The binder covers a patch of loops, strands and helix on an alpha/beta fold hydrolase from Streptomyces, where prolines, glycines and aliphatic side chains lie among charged residues. All structures and outcomes here are computed rather than measured, so read every effect on binding as a prediction.

Target sequence: MAESVAHYDWGGDGPPLVLLHGLAGYAGEWEAVAVRLRARGHRVVAMDLRGHGDSERKPGDTGASAHARDVAGLLDRLGLGPAVLVGQSLGGRVALRTAHEHPRLVRALALVEADARPASDVRPT

Starting nanobody, numbered sequentially rather than by an antibody scheme: QVQLVESGGGLVQAGGSLRLSCAASGFTLSDNNVWWYRQAPGKEREWVAAIDWDDTRIWYADSVKGRFTISRDNAKNTVYLQMNSLKPEDTAVYYCNVPKGPIVIYGGDYWGQGTQVTVSA

Folding the sequences together gives this model.
Amino acid sequence: MAESVAHYDWGGDGPPLVLLHGLAGYAGEWEAVAVRLRARGHRVVAMDLRGHGDSERKPGDTGASAHARDVAGLLDRLGLGPAVLVGQSLGGRVALRTAHEHPRLVRALALVEADARPASDVRPT
Amino acid sequence: QVQLVESGGGLVQAGGSLRLSCAASGFTLSDNNVWWYRQAPGKEREWVAAIDWDDTRIWYADSVKGRFTISRDNAKNTVYLQMNSLKPEDTAVYYCNVPKGPIVIYGGDYWGQGTQVTVSA
């Protein structure tokens, strides 16, 4: 039985977004961004990548395919695919790998820089 | 000139129906996601519904699910919002919006002027 990753869910009825944090981060760092995206109509979920936050902290495999399977598993468990993946740094690489390996689950990508700007200024790429 | 124009609003009694249109000129709606928002007096604009560029995905706010239907007519470069079983709380100015990218925060490049919907008890 596959283990689920931990996640935050701000709810929402509109087009789904999955937010993917960078190295040494966790899903809760997205809160300000998530609140604004939710107010705009999105369904907003943020995932703790394996090895981070409340997900398994000592995973045996930290490779890109393992991260991509975690994203795909979350989307399947929540019934959210296809979704837009919003990724910062490591999360951006995870988003790209997920789009490559699970293309039917990924609507589009928004790759964000390690930018100190408020989340409301995040630009899609 | 790039333009979105909403139409079809009006005064209707509770339980009635209206169909709103969002017609584009200067660009093609078939290549774009189209979102509907509404704003009641004194309230923040709230999201109502969205249709994906390829029509495979349609989303509704819980408050309108089962009562409103969004659709697209590519030949007329128009998106519709069919509103049935209208309630007084649906009273608002309705706006269509075409976001610039996959995340609405950076969208809103094209907005119409809005069309008033008033639902009397």

Initially, the binder's CDR1, CDR2 and framework surround the target's Pro15 and Gly41, CDR2 also meets target Arg107, and CDR3 reaches target Leu37, Arg40 and Val84. Each variant is built on the running best.

The first variant, with threonine in place of Trp35, histidine in place of Val104 and glutamate in place of Ile105, deserves a look because it is predicted to impair binding severely. In CDR1, Trp35 lay against target Pro15, Gly41 and His42, while the two CDR3 side chains met target Arg40 and Leu37. The variant cannot be placed reliably, so lost nonpolar packing is only a possible cause.

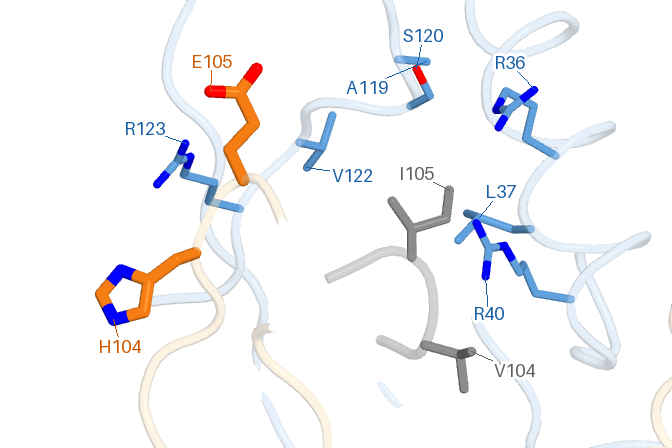
Glutamate in place of Ile105 and histidine in place of Val104, overlaid on the earlier pose, with old side chains gray, new ones orange and target residues, including Leu37 and Arg40, blue. The close-ups each come from a single predicted structure, whose polar contacts are dashed; the text follows the consensus of the predictions, so the two can differ.

With asparagine in place of Asp31, tyrosine in place of Asn33 and leucine in place of Ile105, the binder is expected to bind better. In CDR1, position 31 stays unengaged, but Tyr33 gains contact with target Pro15; aromatic rings often sit well against proline. Leu105 trades target Leu37 for a glancing contact with Arg40, and binder Arg57 and Val104 gain hydrogen bonds. All three replacements carry forward, their individual contributions unresolved here.

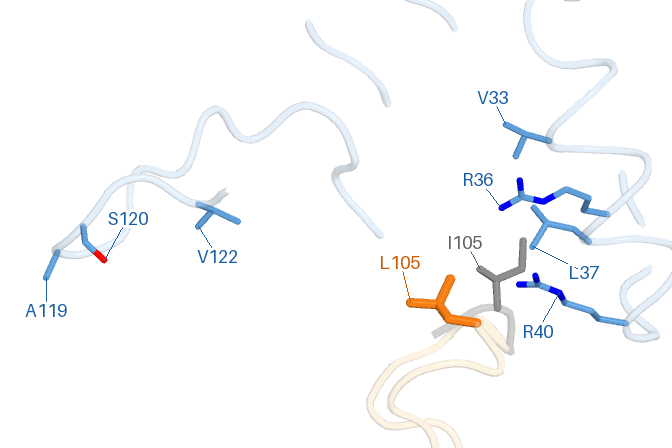
Leucine in place of Ile105, near target Arg36, Leu37 and Arg40.

Against the target, the variant with glycine in place of Val34 and phenylalanine in place of Tyr106 is predicted to outperform the running best. Position 34 in CDR1 makes no lasting contact either way. Position 106 in CDR3 moves from target Arg40 to Leu37, perhaps because a ring without a hydroxyl prefers nonpolar surroundings. The backbone of binder Asn32 gains a hydrogen bond to target Arg107, though some other contacts lapse. Both replacements are kept.

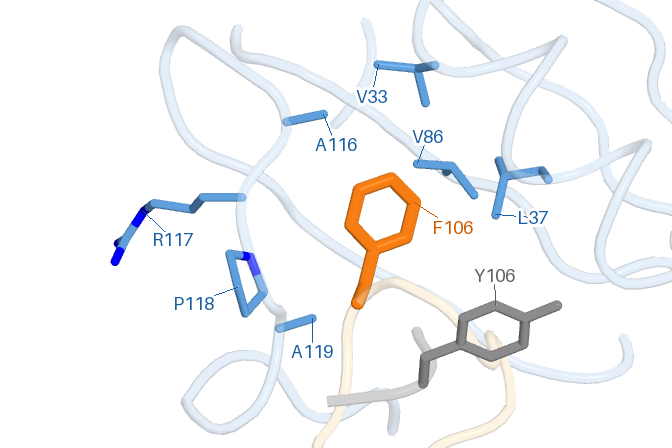
Phenylalanine in place of Tyr106, near target Val33, Leu37 and Val86, with the old binder overlaid on the new pose.

Valine in place of Trp35 merits attention because it sharply weakens modelled binding. The broad indole spanned target Pro15, Gly41 and His42, whereas valine holds no steady contact, probably because it is too short. Trp35 stays.

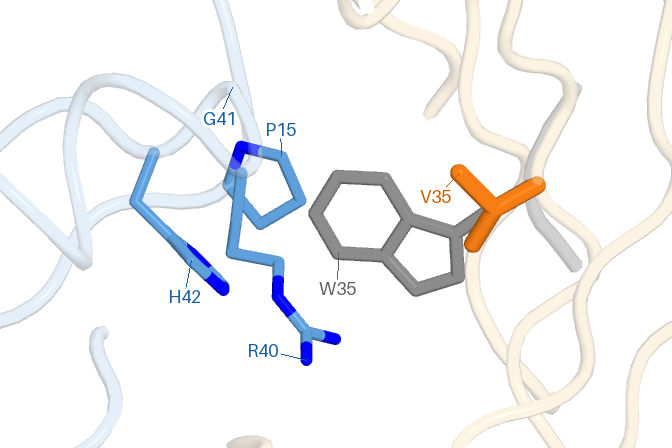
Valine in place of Trp35, beside target Pro15, Gly41 and His42.

With tyrosine in place of both Trp59 and Asp109, predicted binding is much worse. In CDR2, the smaller ring retains target Gly14, Pro15 and Pro16 but loses Asp13. In CDR3, position 109 gives up its negative charge and a faint contact with target Arg40. Binder Arg57 also loses its hydrogen bond to the backbone of target Pro82. Either replacement could be responsible, and neither is kept.

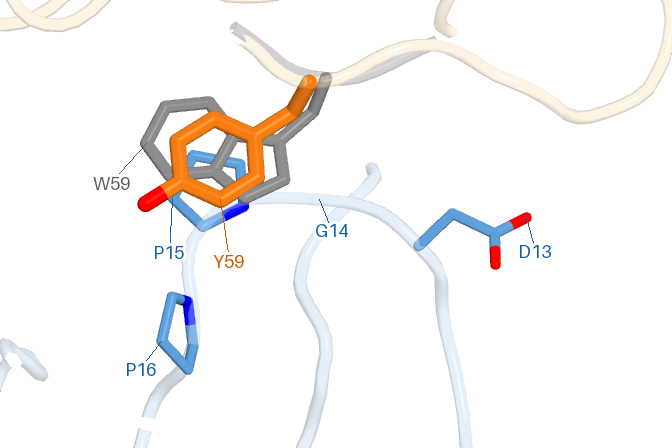
Tyrosine in place of Trp59, along target Asp13 through Pro16.

The variant with asparagine in place of Asp54 is computed to perform on par with the running best. A CDR2 salt bridge to target Arg107 dwindles to a light touch. That bridge seems dispensable, perhaps because binder Asp52 pairs with the same arginine. The running best is unchanged.

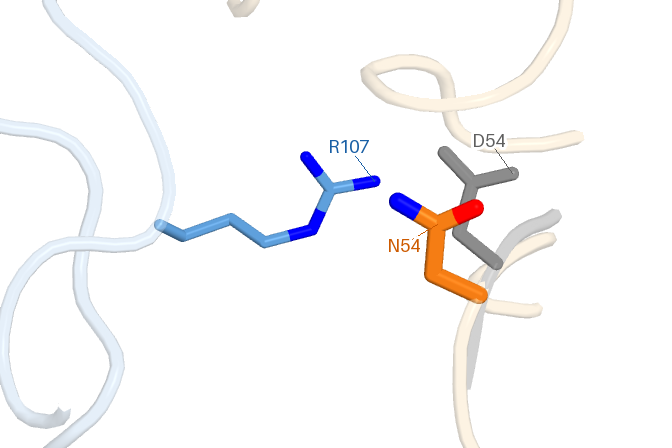
Asparagine in place of Asp54, beside target Arg107.

Alanine in place of Val104 is worth a look because it improves predicted binding. This CDR3 position now only grazes target Arg40, and binder Pro102 leaves target Val84, but binder Phe106 gains target Val86 and Val112. A smaller side chain may let the loop settle its ring against those nonpolar residues. This variant becomes the running best.

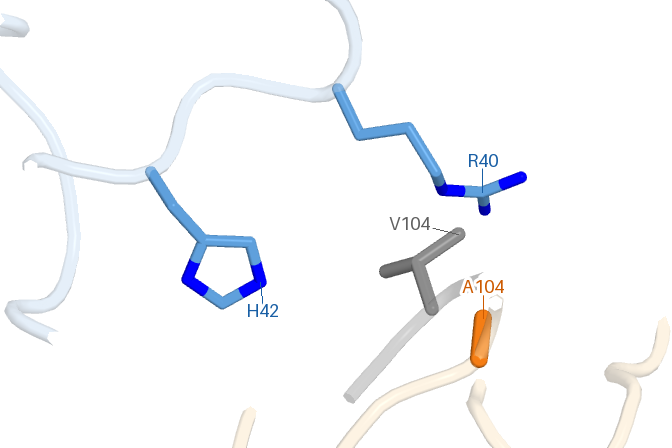
Alanine in place of Val104, near target Arg40 and His42.

With asparagine in place of Tyr33, the binder is expected to bind far worse. This reversal removes the position's contact with target Pro15, and binder Trp59 loses target Asp13. New contacts elsewhere evidently do not compensate. Because the replacement comes alone, it supports a role for the ring itself, and Tyr33 is retained.

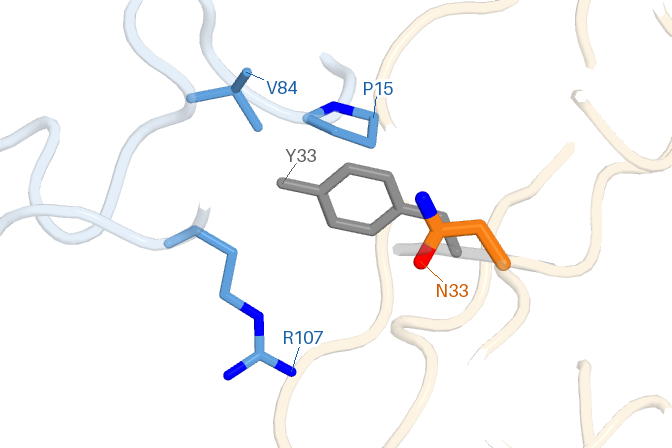
Asparagine in place of Tyr33, near target Pro15, Val84 and Arg107.

The variant with histidine in place of Asn32 and proline in place of Phe106 is predicted to fall behind the running best. Position 32 loses its backbone hydrogen bond to target Arg107. Phe106 had nestled among target Val33, Val86, Val112, Arg117 and Pro118, whereas proline merely brushes Arg40. Either loss could matter, and both replacements are dropped.

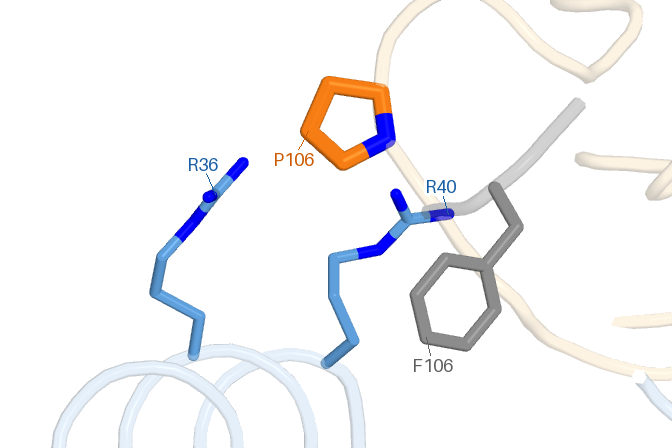
Proline in place of Phe106, near target Arg36 and Arg40, with the old binder overlaid on the new pose.

Consider next glutamate in place of Trp53, leucine in place of Phe106 and glutamate in place of Gly108, which together impair modelled binding. Previously unengaged, position 53 in CDR2 gains a salt bridge to target Arg107, while position 108 in CDR3 remains free. Leu106 keeps none of the ring's contacts, suggesting that being nonpolar is not enough there. None carries forward.

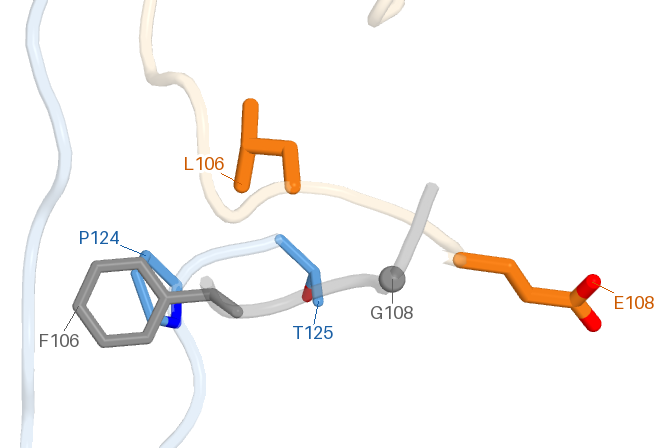
Leucine in place of Phe106 and glutamate in place of Gly108, with target Pro124 and Thr125 and the old binder overlaid on the new pose.

With phenylalanine in place of Tyr33 and isoleucine in place of Leu105, predicted binding is about the same. Phe33 keeps target Pro15 and adds Val84 and Arg107, so the hydroxyl appears unnecessary. Ile105 holds target Leu37 but lets go of Arg36. Small gains and losses may cancel, and the running best stands.

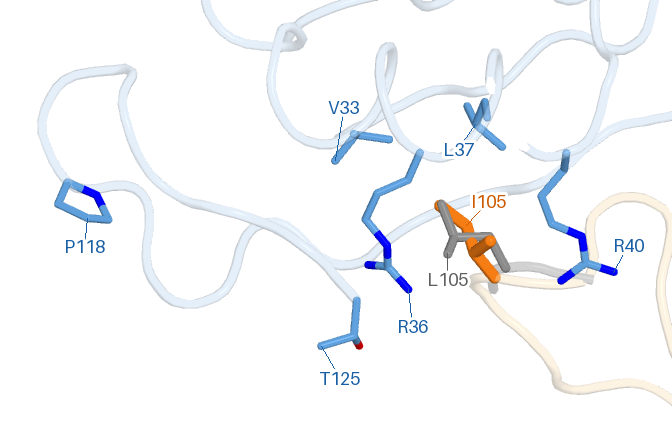
Isoleucine in place of Leu105, near target Arg36, Leu37 and Arg40.

Against the target, the variant with isoleucine in place of Arg57 and glutamine in place of Phe106 is computed to do far worse than the running best. Isoleucine's side chain cannot supply the CDR2 hydrogen bond to target Pro82, and polar glutamine seems ill suited to the target valines around Phe106. With no dependable structure, these remain chemical guesses. The variant is discarded.

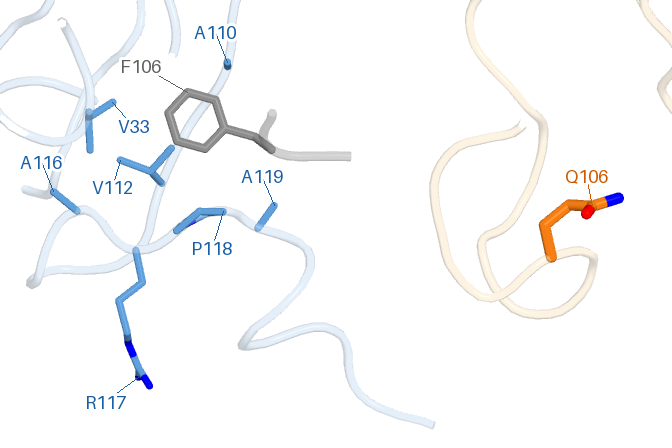
Glutamine in place of Phe106, overlaid on the earlier pose near target Val33, Val112 and Pro118.

Threonine in place of Ala50 is worth noting because it leaves predicted binding essentially unmoved. Both side chains rest against target Pro15, so this CDR2 position apparently tolerates a little more bulk. Ala50 stays.

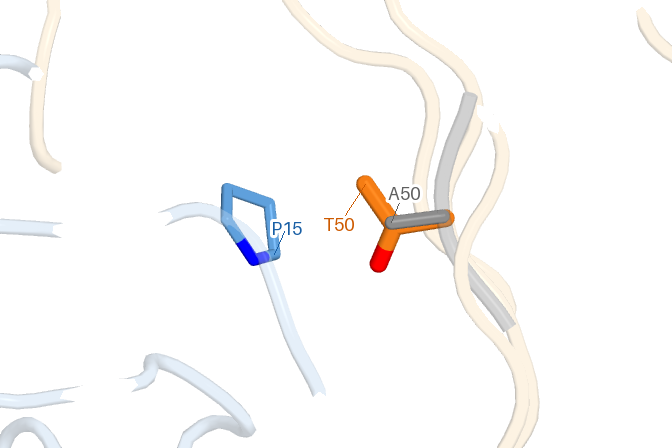
Threonine in place of Ala50, beside target Pro15.

With serine in place of Asp52, valine in place of Trp59 and glutamate in place of Leu105, the binder is expected to bind much worse. The old residues respectively formed a salt bridge with target Arg107, covered target Asp13 through Pro16, and leaned on target Arg36 and Leu37. No trustworthy arrangement emerges to show which loss matters, and all three replacements are set aside.

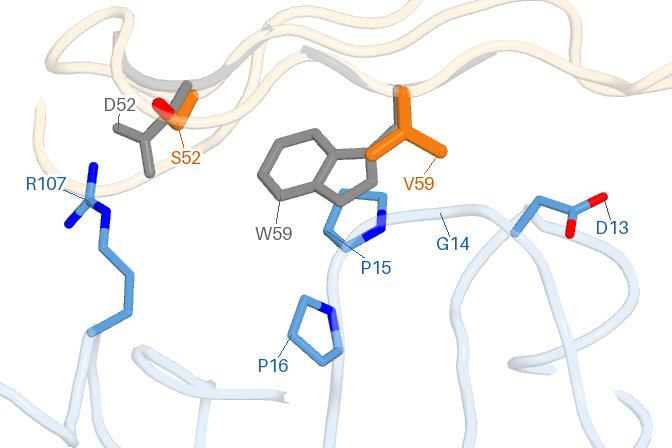
Valine in place of Trp59 and serine in place of Asp52, overlaid on the earlier pose near target Asp13 through Pro16 and Arg107.

The variant with valine in place of Asn32 and asparagine in place of Asp54 is predicted to roughly match the running best. Position 32 swaps its backbone hydrogen bond to target Arg107 for packing against that residue, and position 54 again loses its salt bridge. The arginine seems to accept varied partners at these positions. Neither replacement is adopted.

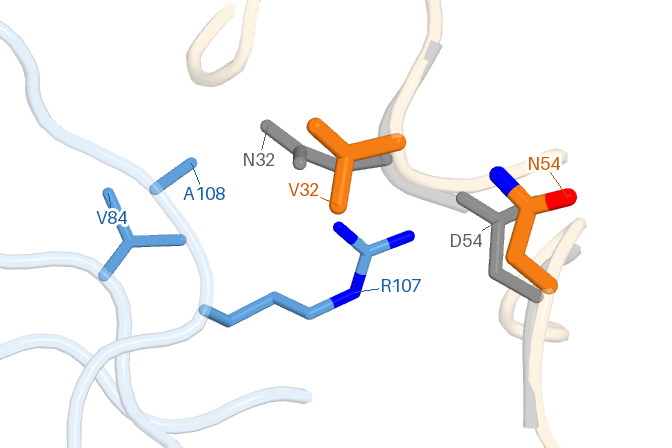
Valine in place of Asn32 and asparagine in place of Asp54, near target Val84, Arg107 and Ala108.

The best design overall is the variant that introduced Ala104, which also carries Asn31, Tyr33, Gly34, Leu105 and Phe106. It is predicted to bind far better than the starting nanobody, and its interface is modelled with confidence.

Final sequence: QVQLVESGGGLVQAGGSLRLSCAASGFTLSNNYGWWYRQAPGKEREWVAAIDWDDTRIWYADSVKGRFTISRDNAKNTVYLQMNSLKPEDTAVYYCNVPKGPIALFGGDYWGQGTQVTVSA

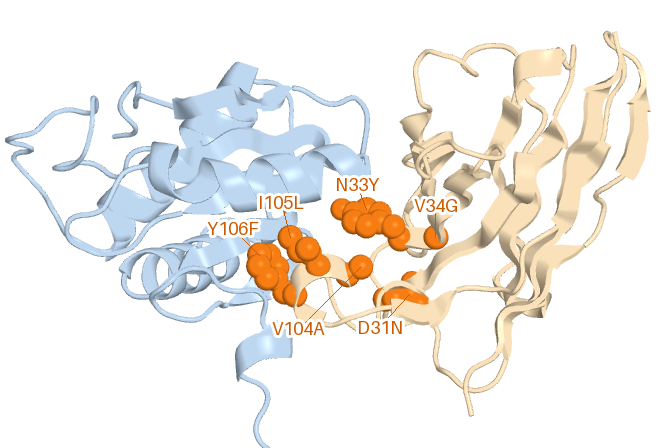
The final complex, with the target pale blue, the binder pale orange and side chains that differ from the start as orange spheres.

For this target, the predictions favor aromatic cover around its Pro15 loop: tryptophan at binder position 35, tyrosine or phenylalanine at 33, and probably tryptophan at 59. In CDR3 they favor a small residue at 104, leucine or isoleucine at 105, and phenylalanine at 106 against the target's valines, although positions 105 and 106 never changed alone.

Around that packing, binder Asp52 and Asp109 pair with target Arg107 and Arg40, and binder Arg57 hydrogen-bonds to the backbone of target Pro82. These contacts look worth preserving, though none was tested separately. Binder positions 50 and 54 tolerate modest changes. The predictions argue most directly against exchanging the rings at 33 and 35 for small side chains, and more tentatively against glutamate at 105 or a nonaromatic residue at 106.